# Designing a nanobody against a cyanobacterial putative restriction endonuclease

The target is a putative restriction endonuclease domain-containing protein from Cyanobacteriota: MVASISLNRIEIPAGQRIYLHDIDWQELEQILLELGDKRATRIAYFDGELEIRMPLPEHERAKVLISYLLVVLLEELDLPWESLGSSTFKKESMKAGIEPDDCFYLKNCRAMIRKKRLDLTIDPPPDLAIEVDLTSPTQISAYEALGVPEIWRYKNGKLVIFILADGHYIEVSISPTFPTLPVREGISRLLERSTEMLMSEAIKVFRQEVRQWLK

The starting nanobody, numbered sequentially along its chain: QVQLVESGGGLVQAGGSLRLSCAVSGRTSSIYMYGWFRQAPGKEREFVAGIYANFDKTYVADSAKGRFTISRDNAKNSVYLQMDSLKPEDTALYYCAAARGYLGKGGLTQEGFIYWGQGTQVTVSS

This is the structural model for those sequences.
């Protein structure tokens, strides 16, 4: 006899995560259905390992700021973009699924117009993901399997950039998406300074810095 | 690898028009921007015009504004430079180039572009 417990009876404290082992694809699909769309948790899945994490509230401000600073950069470059936030990206053939903290479609943005349901057999993965709690092998393996080319990670008050190279992520100092712009340093400086100013003030400062970069 | 092959150069009289073509092959999904550069004898290679690979945003150098138009046809894997109202100072070897990231206006230099064609000669007679 094995006890069964509904997922709605489980609480994951802020900043914590749980792991479910030996979850096949049909079980994953059922778990996602039971969790629903109106939750604060994020999932990661790779090859039978399911992670469910609860974000830290203090990291949510960092995520929002990084996303807004990216949008400022894109708008000053006059580039179109689309964001699907923490949507579930999954692909059965790769036995992988991930819900990023935020995600952006850049060169692929027009493919996502009017999408009501993601299907990674026909839709591309995000061009860029934002992560403020990227710490587990399950998260990393899921991203690698889904082929997300660039991840902007918040770590210790700074921006760290990873790119997918030969199936694995490596840390880089220069974003290949913005290869001539000091994105890592500039956003890291704003993350550090923004602890003593309003987010709206940080955005204005960053916009002026970007305008100087583009001269 | 990405390969770029220019064509359409030649001799034209001042005030005339010429259309350059750049055939693109290889891993085109990795390309974010295309550009045209030119190099006159004894001068540095200079940016002429650029276009994003998946968007209709373009840049044109001040020396070519109102006269040159860059375009692309992704179905044909081709990039074009329409040159109108040509002047003798437009005489140069014209290069097609491609970049693997978004460069922005300040990055439209030869250092920002990774792939290069062999060039096509444009000669404008007075």
């Amino acid at each position: 006899m094995v006890a069964s417990i509904s997922l709605n009876r489980i609480e994951i404290p802020a900043g914590q995560r749980i792991y479910l082992h030996d979850i096949d694809w049909q079980e994953l699909e059922q778990i996602l259905l039971e969790l629903g769309d109106k939750r604060a948790t994020r999932i990661a899945y790779f090859d039978g390992e399911l992670e469910i994490r609860m974000p830290l509230p203090e990291h949510e401000r960092a995520k929002v700021l990084i996303s807004y600073l990216l949008v400022v950069l894109l708008e000053e470059l006059d580039l179109p973009w689309e964001s699907l936030g923490s949507s579930t990206f999954k692909k059965e053939s790769m036995k992988a699924g991930i819900e990023p903290d935020d995600c952006f479609y850049l060169k692929n943005c027009r493919a996502m117009i009017r999408k009501k349901r993601l299907d990674l057999t026909i839709d591309p993965p995000p061009d860029l993901a934002i992560e403020v709690d990227l710490t587990s092998p399950t998260q990393i393996s899921a991203y690698e399997a889904l082929g997300v080319p660039e991840i902007w990670r918040y770590k210790n008050g700074k921006l760290v950039i990873f790119i997918l190279a030969d199936g694995h992520y490596i840390e880089v100092s220069i974003s290949p998406t913005f290869p001539t712009l000091p994105v890592r340093e500039g956003i890291s400086r704003l993350l550090e300074r923004s602890t003593e100013m309003l987010m709206s003030e940080a955005i204005k400062v960053f916009r002026q810095e970007v305008r100087q970069w583009l001269k | 690898q990405v390969q770029l092959v220019e064509s359409g150069g030649g001799l034209v009289q001042a005030g005339g028009s010429l259309r350059l073509s750049c055939a693109v092959s290889g891993r085109t999904s990795s390309i974010y921007m295309y550009g045209w550069f030119r190099q006159a004898p004894g001068k540095e290679r200079e940016f002429v015009a650029g276009i994003y690979a998946n968007f209709d945003k373009t840049y044109v150098a001040d020396s070519a504004k109102g006269r040159f138009t860059i375009s692309r046809d992704n179905a044909k894997n081709s990039v074009y430079l329409q040159m109108d109202s040509l002047k003798p100072e437009d005489t140069a070897l014209y290069y097609c180039a491609a970049a693997r990231g978004y460069l922005g206006k300040g990055g439209l230099t030869q250092e920002g572009f990774i792939y290069w064609g062999q060039g096509t000669q444009v000669t404008v007679s007075s």

All structures and effects described here are computed predictions, not measurements, and real binding may differ.

1. What does G104P do in the binder's CDR3? Gly104 has no contacts to report, since the starting design cannot be placed reliably on the target. Predicted binding is improved, and the variant becomes the incumbent. Pro104 rests against the target's Leu214. Proline probably helps by stiffening the loop while offering a nonpolar ring to a nonpolar helix residue.

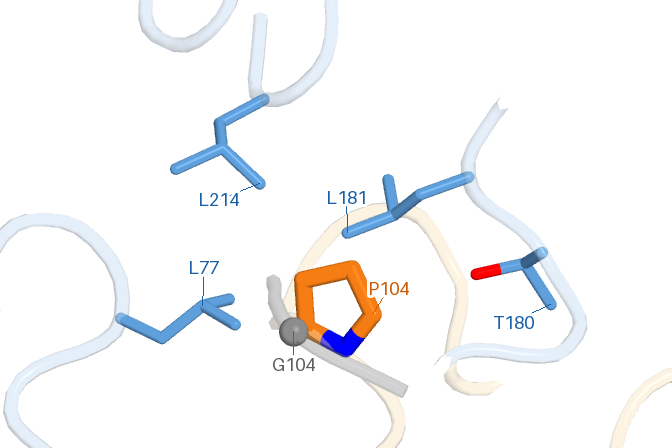
G104P near the target's Leu77, Thr180, Leu181 and Leu214, with the old side chain gray, the new one orange and target residues blue. Here and below, any dashes link polar atoms that lie close in one sampled model; the text goes by what most predictions agree on, which may be fewer bonds.

2. What about G101P, in the same loop? Gly101 lightly brushes the target's Pro176, Thr177 and Pro179. The variant scores far below the incumbent and is dropped. It no longer has a dependable placement on the target. This position may need a backbone shape open to glycine, or may lack room for a ring.

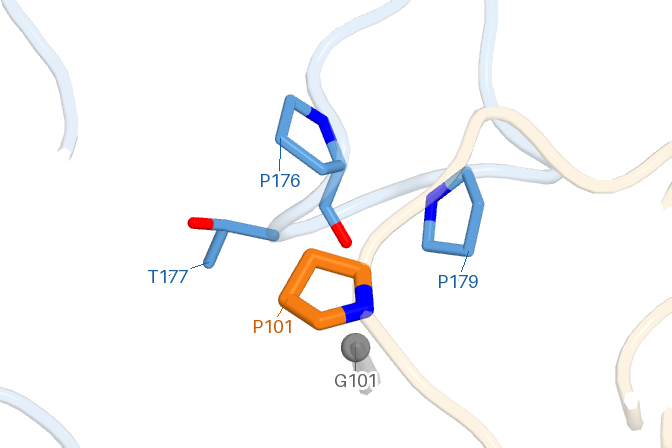
G101P laid onto the earlier design's pose, beside the target's Pro176, Thr177 and Pro179.

3. How does G106K fare in CDR3, where Gly106 makes no lasting contact with the target? The mutation is predicted to stabilize the complex and is kept. Lys106 hydrogen bonds to the backbone of the target's Trp213 and Lys215 and lies against Lys215. Its long, positively charged side chain plausibly suits the exposed carbonyls at the end of the target's last helix.

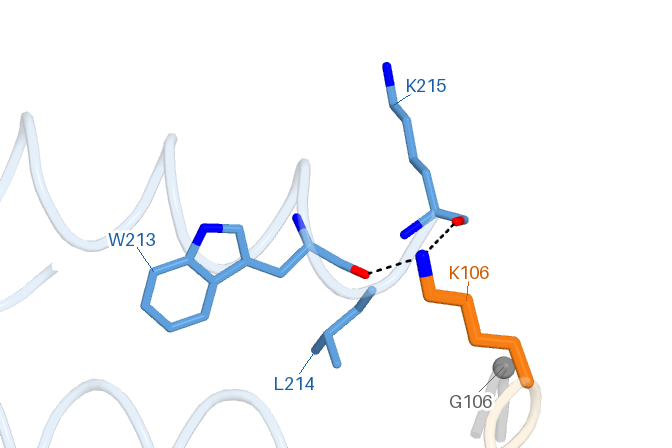
G106K with the target's Trp213, Leu214 and Lys215.

4. Does R100N matter? Arg100, in CDR3, only grazes the target's Pro176. Predicted binding is essentially unchanged, so the incumbent stays. Asn100 grazes the same proline, suggesting that arginine's length and charge contribute little here.

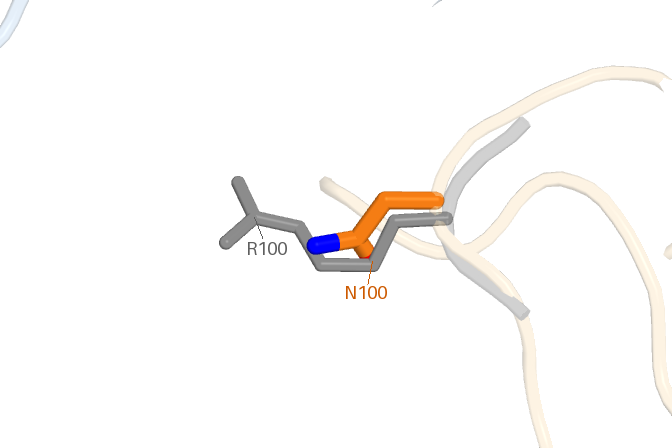
R100N, with no target residue close enough to be drawn.

5. What follows from S29L in CDR1, where Ser29 has slight contact with the target's Lys107? The calculation disfavors it, and serine stays. Leu29 makes a hydrogen bond to Lys107 through its backbone, so the contacts do not explain the loss. An added hydrogen bond does not guarantee a better prediction.

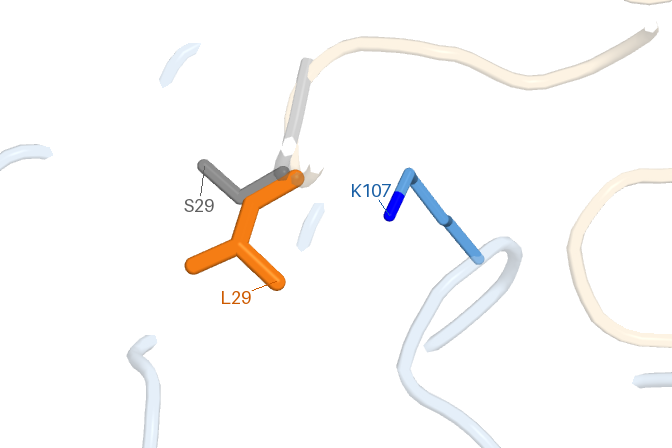
S29L beside the target's Lys107.

6. How does Y102W affect CDR3? Tyr102 sits against the target's Leu79 and Thr177, and its backbone hydrogen bonds to that of Thr177. The mutation is predicted to weaken binding and is set aside. Trp102 keeps these contacts and adds the target's Lys107 and Phe178, while the binder's Tyr32 gains contact with Thr177. The larger ring touches more, but perhaps fits less comfortably between the target's loops.

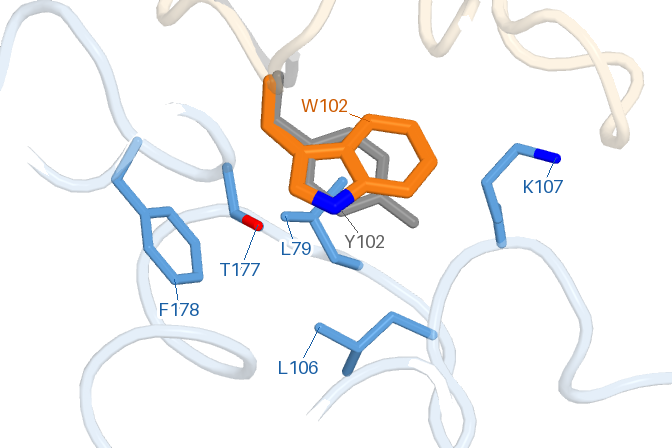
Y102W among the target's Leu79, Leu106, Lys107, Thr177 and Phe178.

7. What is the effect of I31V + L103I + P104I? Ile31 in CDR1 skims the target's Lys107, while Leu103 and Pro104 in CDR3 lean on the target's Pro179 and Leu214, respectively. Predicted binding is reduced, and none of the three is kept. Val31 and Ile103 retain their predecessors' contacts. Ile104 instead meets the target's Leu77 and makes a backbone hydrogen bond to Thr180, and the binder's Lys106 loses its bond to the target's Trp213. CDR3 may have shifted, though no single mutation can be blamed.

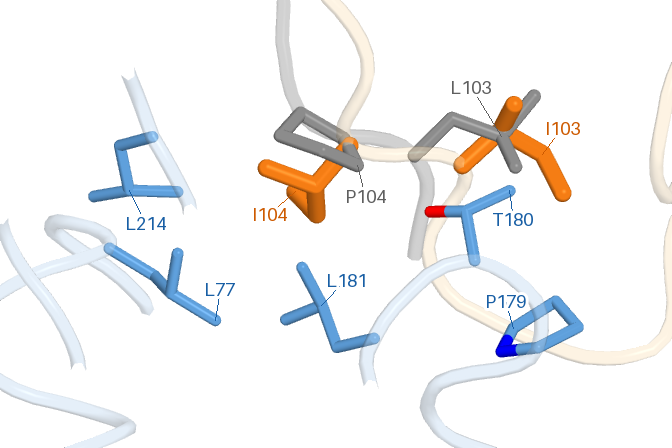
P104I + L103I with the target's Leu77, Pro179, Thr180, Leu181 and Leu214.

8. What happens with S29T + Y52R + N54S? Ser29 in CDR1 and Asn54 in CDR2 are at the fringe of the target's Lys107, and Tyr52 in CDR2 lies against the target's Leu79. The calculation strongly disfavors the set, which is discarded. The binder can no longer be positioned with confidence. Placing a charged arginine by a leucine could be costly, but this step cannot separate the three effects.

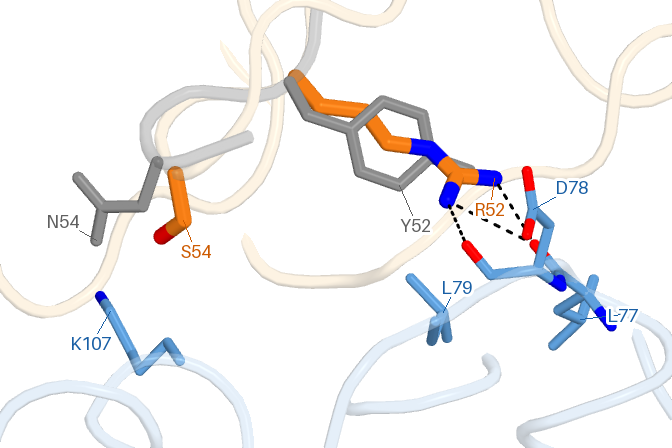
Y52R + N54S near the target's Leu77, Asp78, Leu79 and Lys107.

9. And Y52F alone, which removes only the hydroxyl from the ring resting on the target's Leu79? It is predicted to destabilize the complex greatly, so tyrosine remains. Phe52 still rests on Leu79. The hydroxyl seems to matter, although the contacts seen at this stage do not show why.

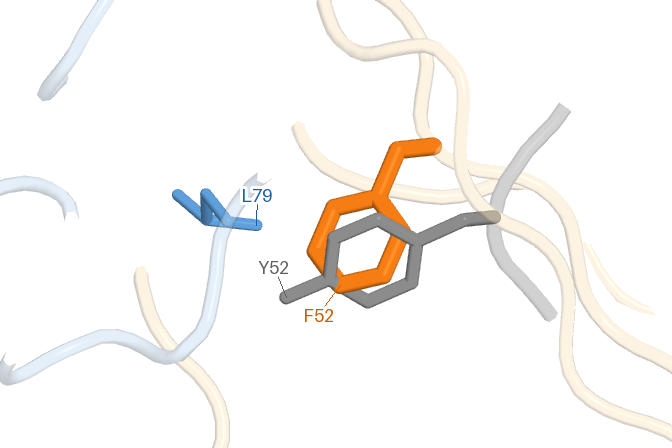
Y52F beside the target's Leu79.

10. How does K57I play out in CDR2? Lys57 forms a salt bridge with the target's Asp78 and a hydrogen bond to the backbone of Leu77. The variant scores below the incumbent and is not kept. Ile57 has only faint contact with the target's Asp78 and Pro80, and the binder's Phe55 picks up the target's Lys107. The likely cost is the loss of both polar interactions, which a hydrocarbon side chain cannot make.

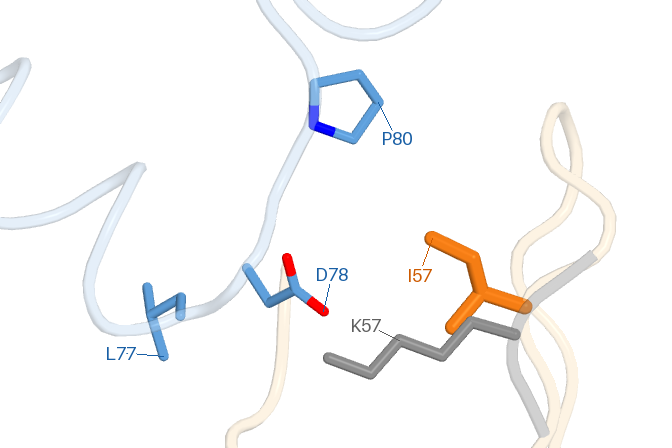
K57I with the target's Leu77, Asp78 and Pro80.

11. What comes of Y34L + F55S + G112N? Tyr34 in CDR1 and Gly112 in CDR3 have no persistent target contact, while Phe55 in CDR2 lies on the target's Pro80. Together the mutations are predicted to strengthen binding, and all three enter the incumbent. Leu34 stays clear of the target, Ser55 keeps the Pro80 contact, and Asn112 just reaches the target's Thr180. The binder's Lys57 loses its bond to the target's Leu77 backbone. These contacts do not account for the gain, and no one mutation can take the credit.

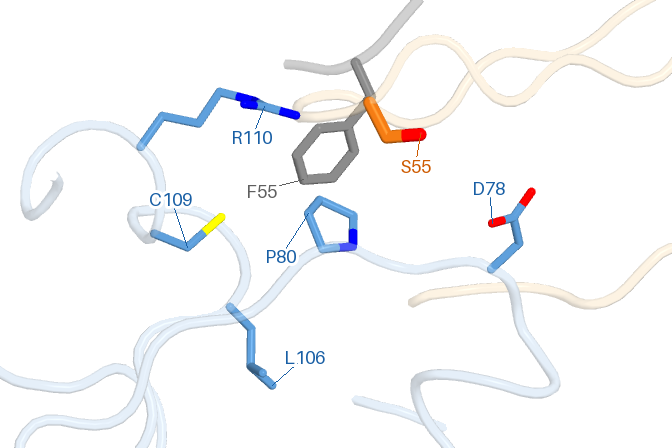
F55S near the target's Asp78, Pro80, Leu106, Cys109 and Arg110.

12. What does S55G do, given that Ser55 sits against the target's Pro80? Predicted binding is reduced, and serine is retained. Gly55 hardly reaches Pro80, although the binder's Tyr102 gains contact with the target's Leu106. Removing the side chain probably gives up useful packing and may loosen CDR2.

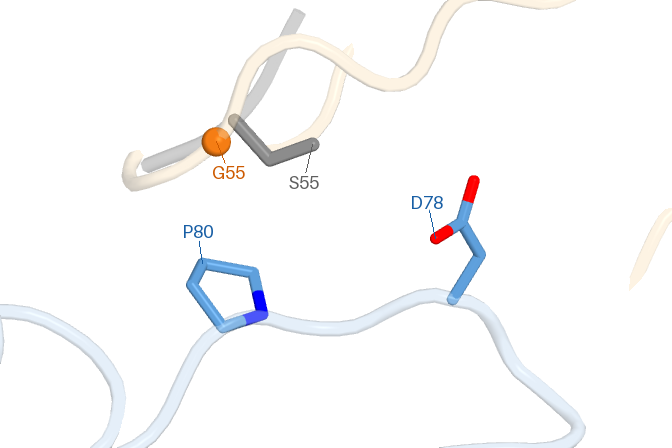
S55G beside the target's Asp78 and Pro80.

13. What about L103M in CDR3, where Leu103 rests on the target's Pro179? The calculation favors it, making this the new incumbent. Met103 covers both Pro179 and Thr180. The binder's Tyr52 gains a hydrogen bond to the target's Leu77 backbone and Pro104 reaches the target's Leu181, while Tyr102 loses a contact with the target's Phe178. The flexible, unbranched methionine may follow this target loop more closely and let its neighbors settle.

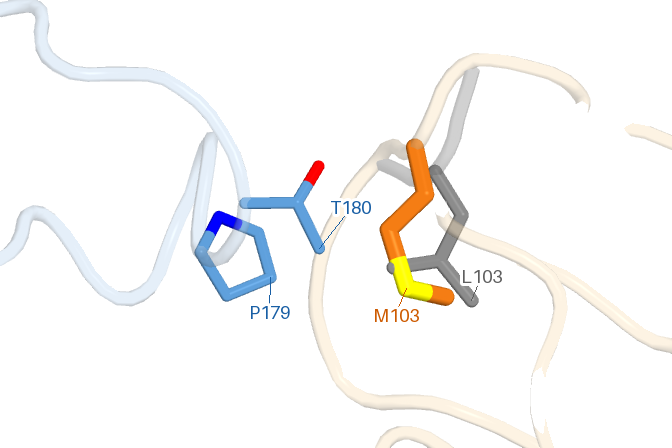
L103M with the target's Pro179 and Thr180.

14. How does G107L fare, when Gly107 in CDR3 only brushes the target's Thr180? The variant scores far below the incumbent and is rejected. Leu107 presses against Thr180, but the binder's Met103 loses the target's Pro179. The added bulk appears to buy one contact by displacing a more useful one.

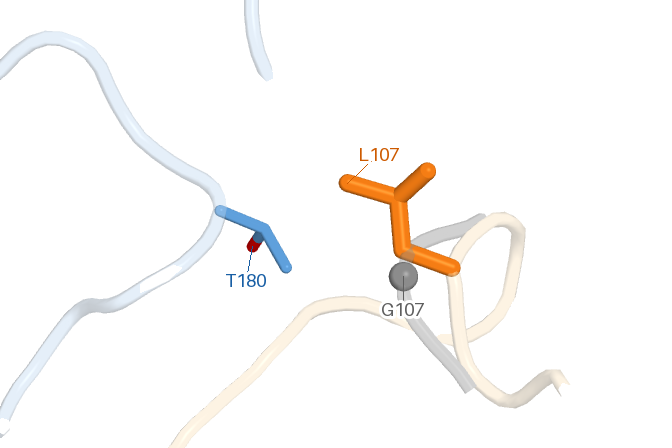
G107L beside the target's Thr180.

15. What results from Y32I in CDR1, where Tyr32 lies against the target's Lys107? It is predicted to weaken binding sharply, so Tyr32 stays. Ile32 still meets Lys107 and the binder's Tyr102 regains the target's Phe178, but Tyr52 loses its bond to the target's Leu77 backbone. A flat ring may support the lysine's long chain, and the surrounding binder loops, better than a branched side chain does.

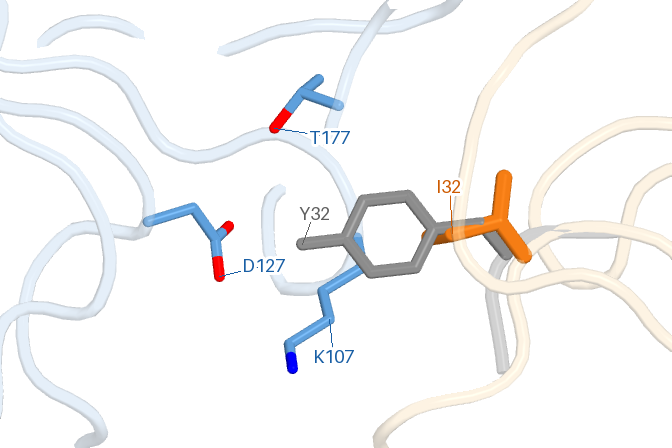
Y32I with the target's Lys107, Asp127 and Thr177.

16. What does Y52A change? Tyr52 in CDR2 now both contacts the target's Leu79 and hydrogen bonds to the Leu77 backbone. The mutation is predicted to destabilize the complex and is dropped. Ala52 loses the bond and scarcely reaches Leu79. The binder's Tyr32 gains the target's Thr177, while Tyr102 trades its packing against Thr177 for Phe178. Ring and hydroxyl together probably suit this site. The contacts do not explain why alanine costs less than phenylalanine did, and the two were tried in different incumbents.

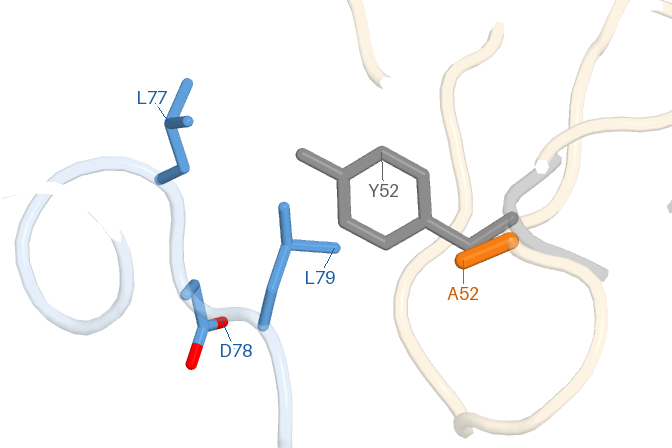
Y52A near the target's Leu77, Asp78 and Leu79.

17. How does Y59L turn out in CDR2, where Tyr59 has only glancing contact with the target's Leu77? Predicted binding is greatly reduced, and the incumbent stands. Leu59 makes no consistent contact with the target. So small a lost contact hardly explains the drop, and the tyrosine may also support the binder's own structure.

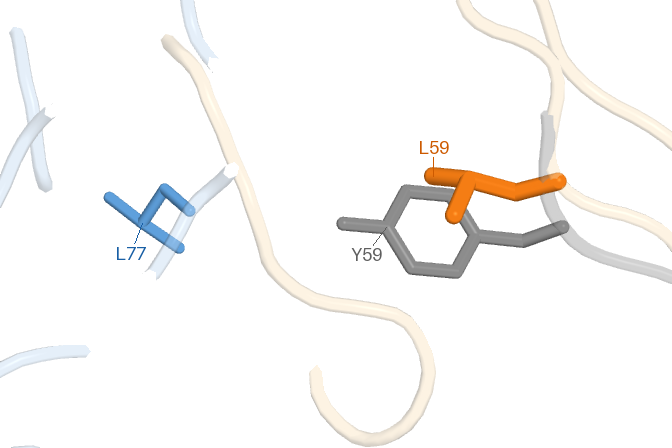
Y59L beside the target's Leu77.

The best design is the one from step 13, carrying Y34L + F55S + L103M + G104P + G106K + G112N. It scores far above the start, and its predicted interface is moderately confident.

Its sequence is: QVQLVESGGGLVQAGGSLRLSCAVSGRTSSIYMLGWFRQAPGKEREFVAGIYANSDKTYVADSAKGRFTISRDNAKNSVYLQMDSLKPEDTALYYCAAARGYMPKKGLTQENFIYWGQGTQVTVSS

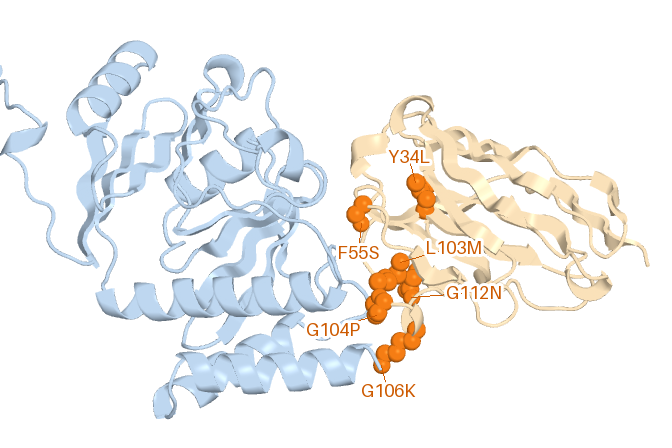
The whole final complex, with the target pale blue, the binder pale orange and side chains that differ from the start as orange spheres.

What does this target want from a binder? The predictions favor a CDR3 that lies along the target's Thr177 to Leu181 loop and reaches the end of its last helix. Binder position 102 suits tyrosine, which contacts the target's Leu79 and pairs backbones with Thr177. Position 103 suits a flexible, nonpolar methionine over the target's Pro179 and Thr180, and position 104 a proline against Leu77, Leu181 and Leu214. At binder position 106, lysine can hydrogen bond to the backbone of the target's Trp213 and Lys215.

Along the target's Leu77 to Pro80, the predictions favor tyrosine with its hydroxyl at binder position 52, a side chain at 55 (serine suffices), and a positive charge at 57 to pair with the target's Asp78. The target's Lys107 is held by the ring of the binder's Tyr32, by Asn54 and by the backbone of Ser29. Asn54 also hydrogen bonds to the target's Leu106 backbone.

The calculation disfavors proline at binder position 101, leucine at 29 or 107, tryptophan at 102, isoleucine at 57, glycine at 55, and every replacement tried for Tyr32, Tyr52 and Tyr59. Light contact is no sign that a position is free to change: the binder's Arg100 tolerates substitution, but Gly101, Gly107 and Tyr59 do not tolerate the ones tried.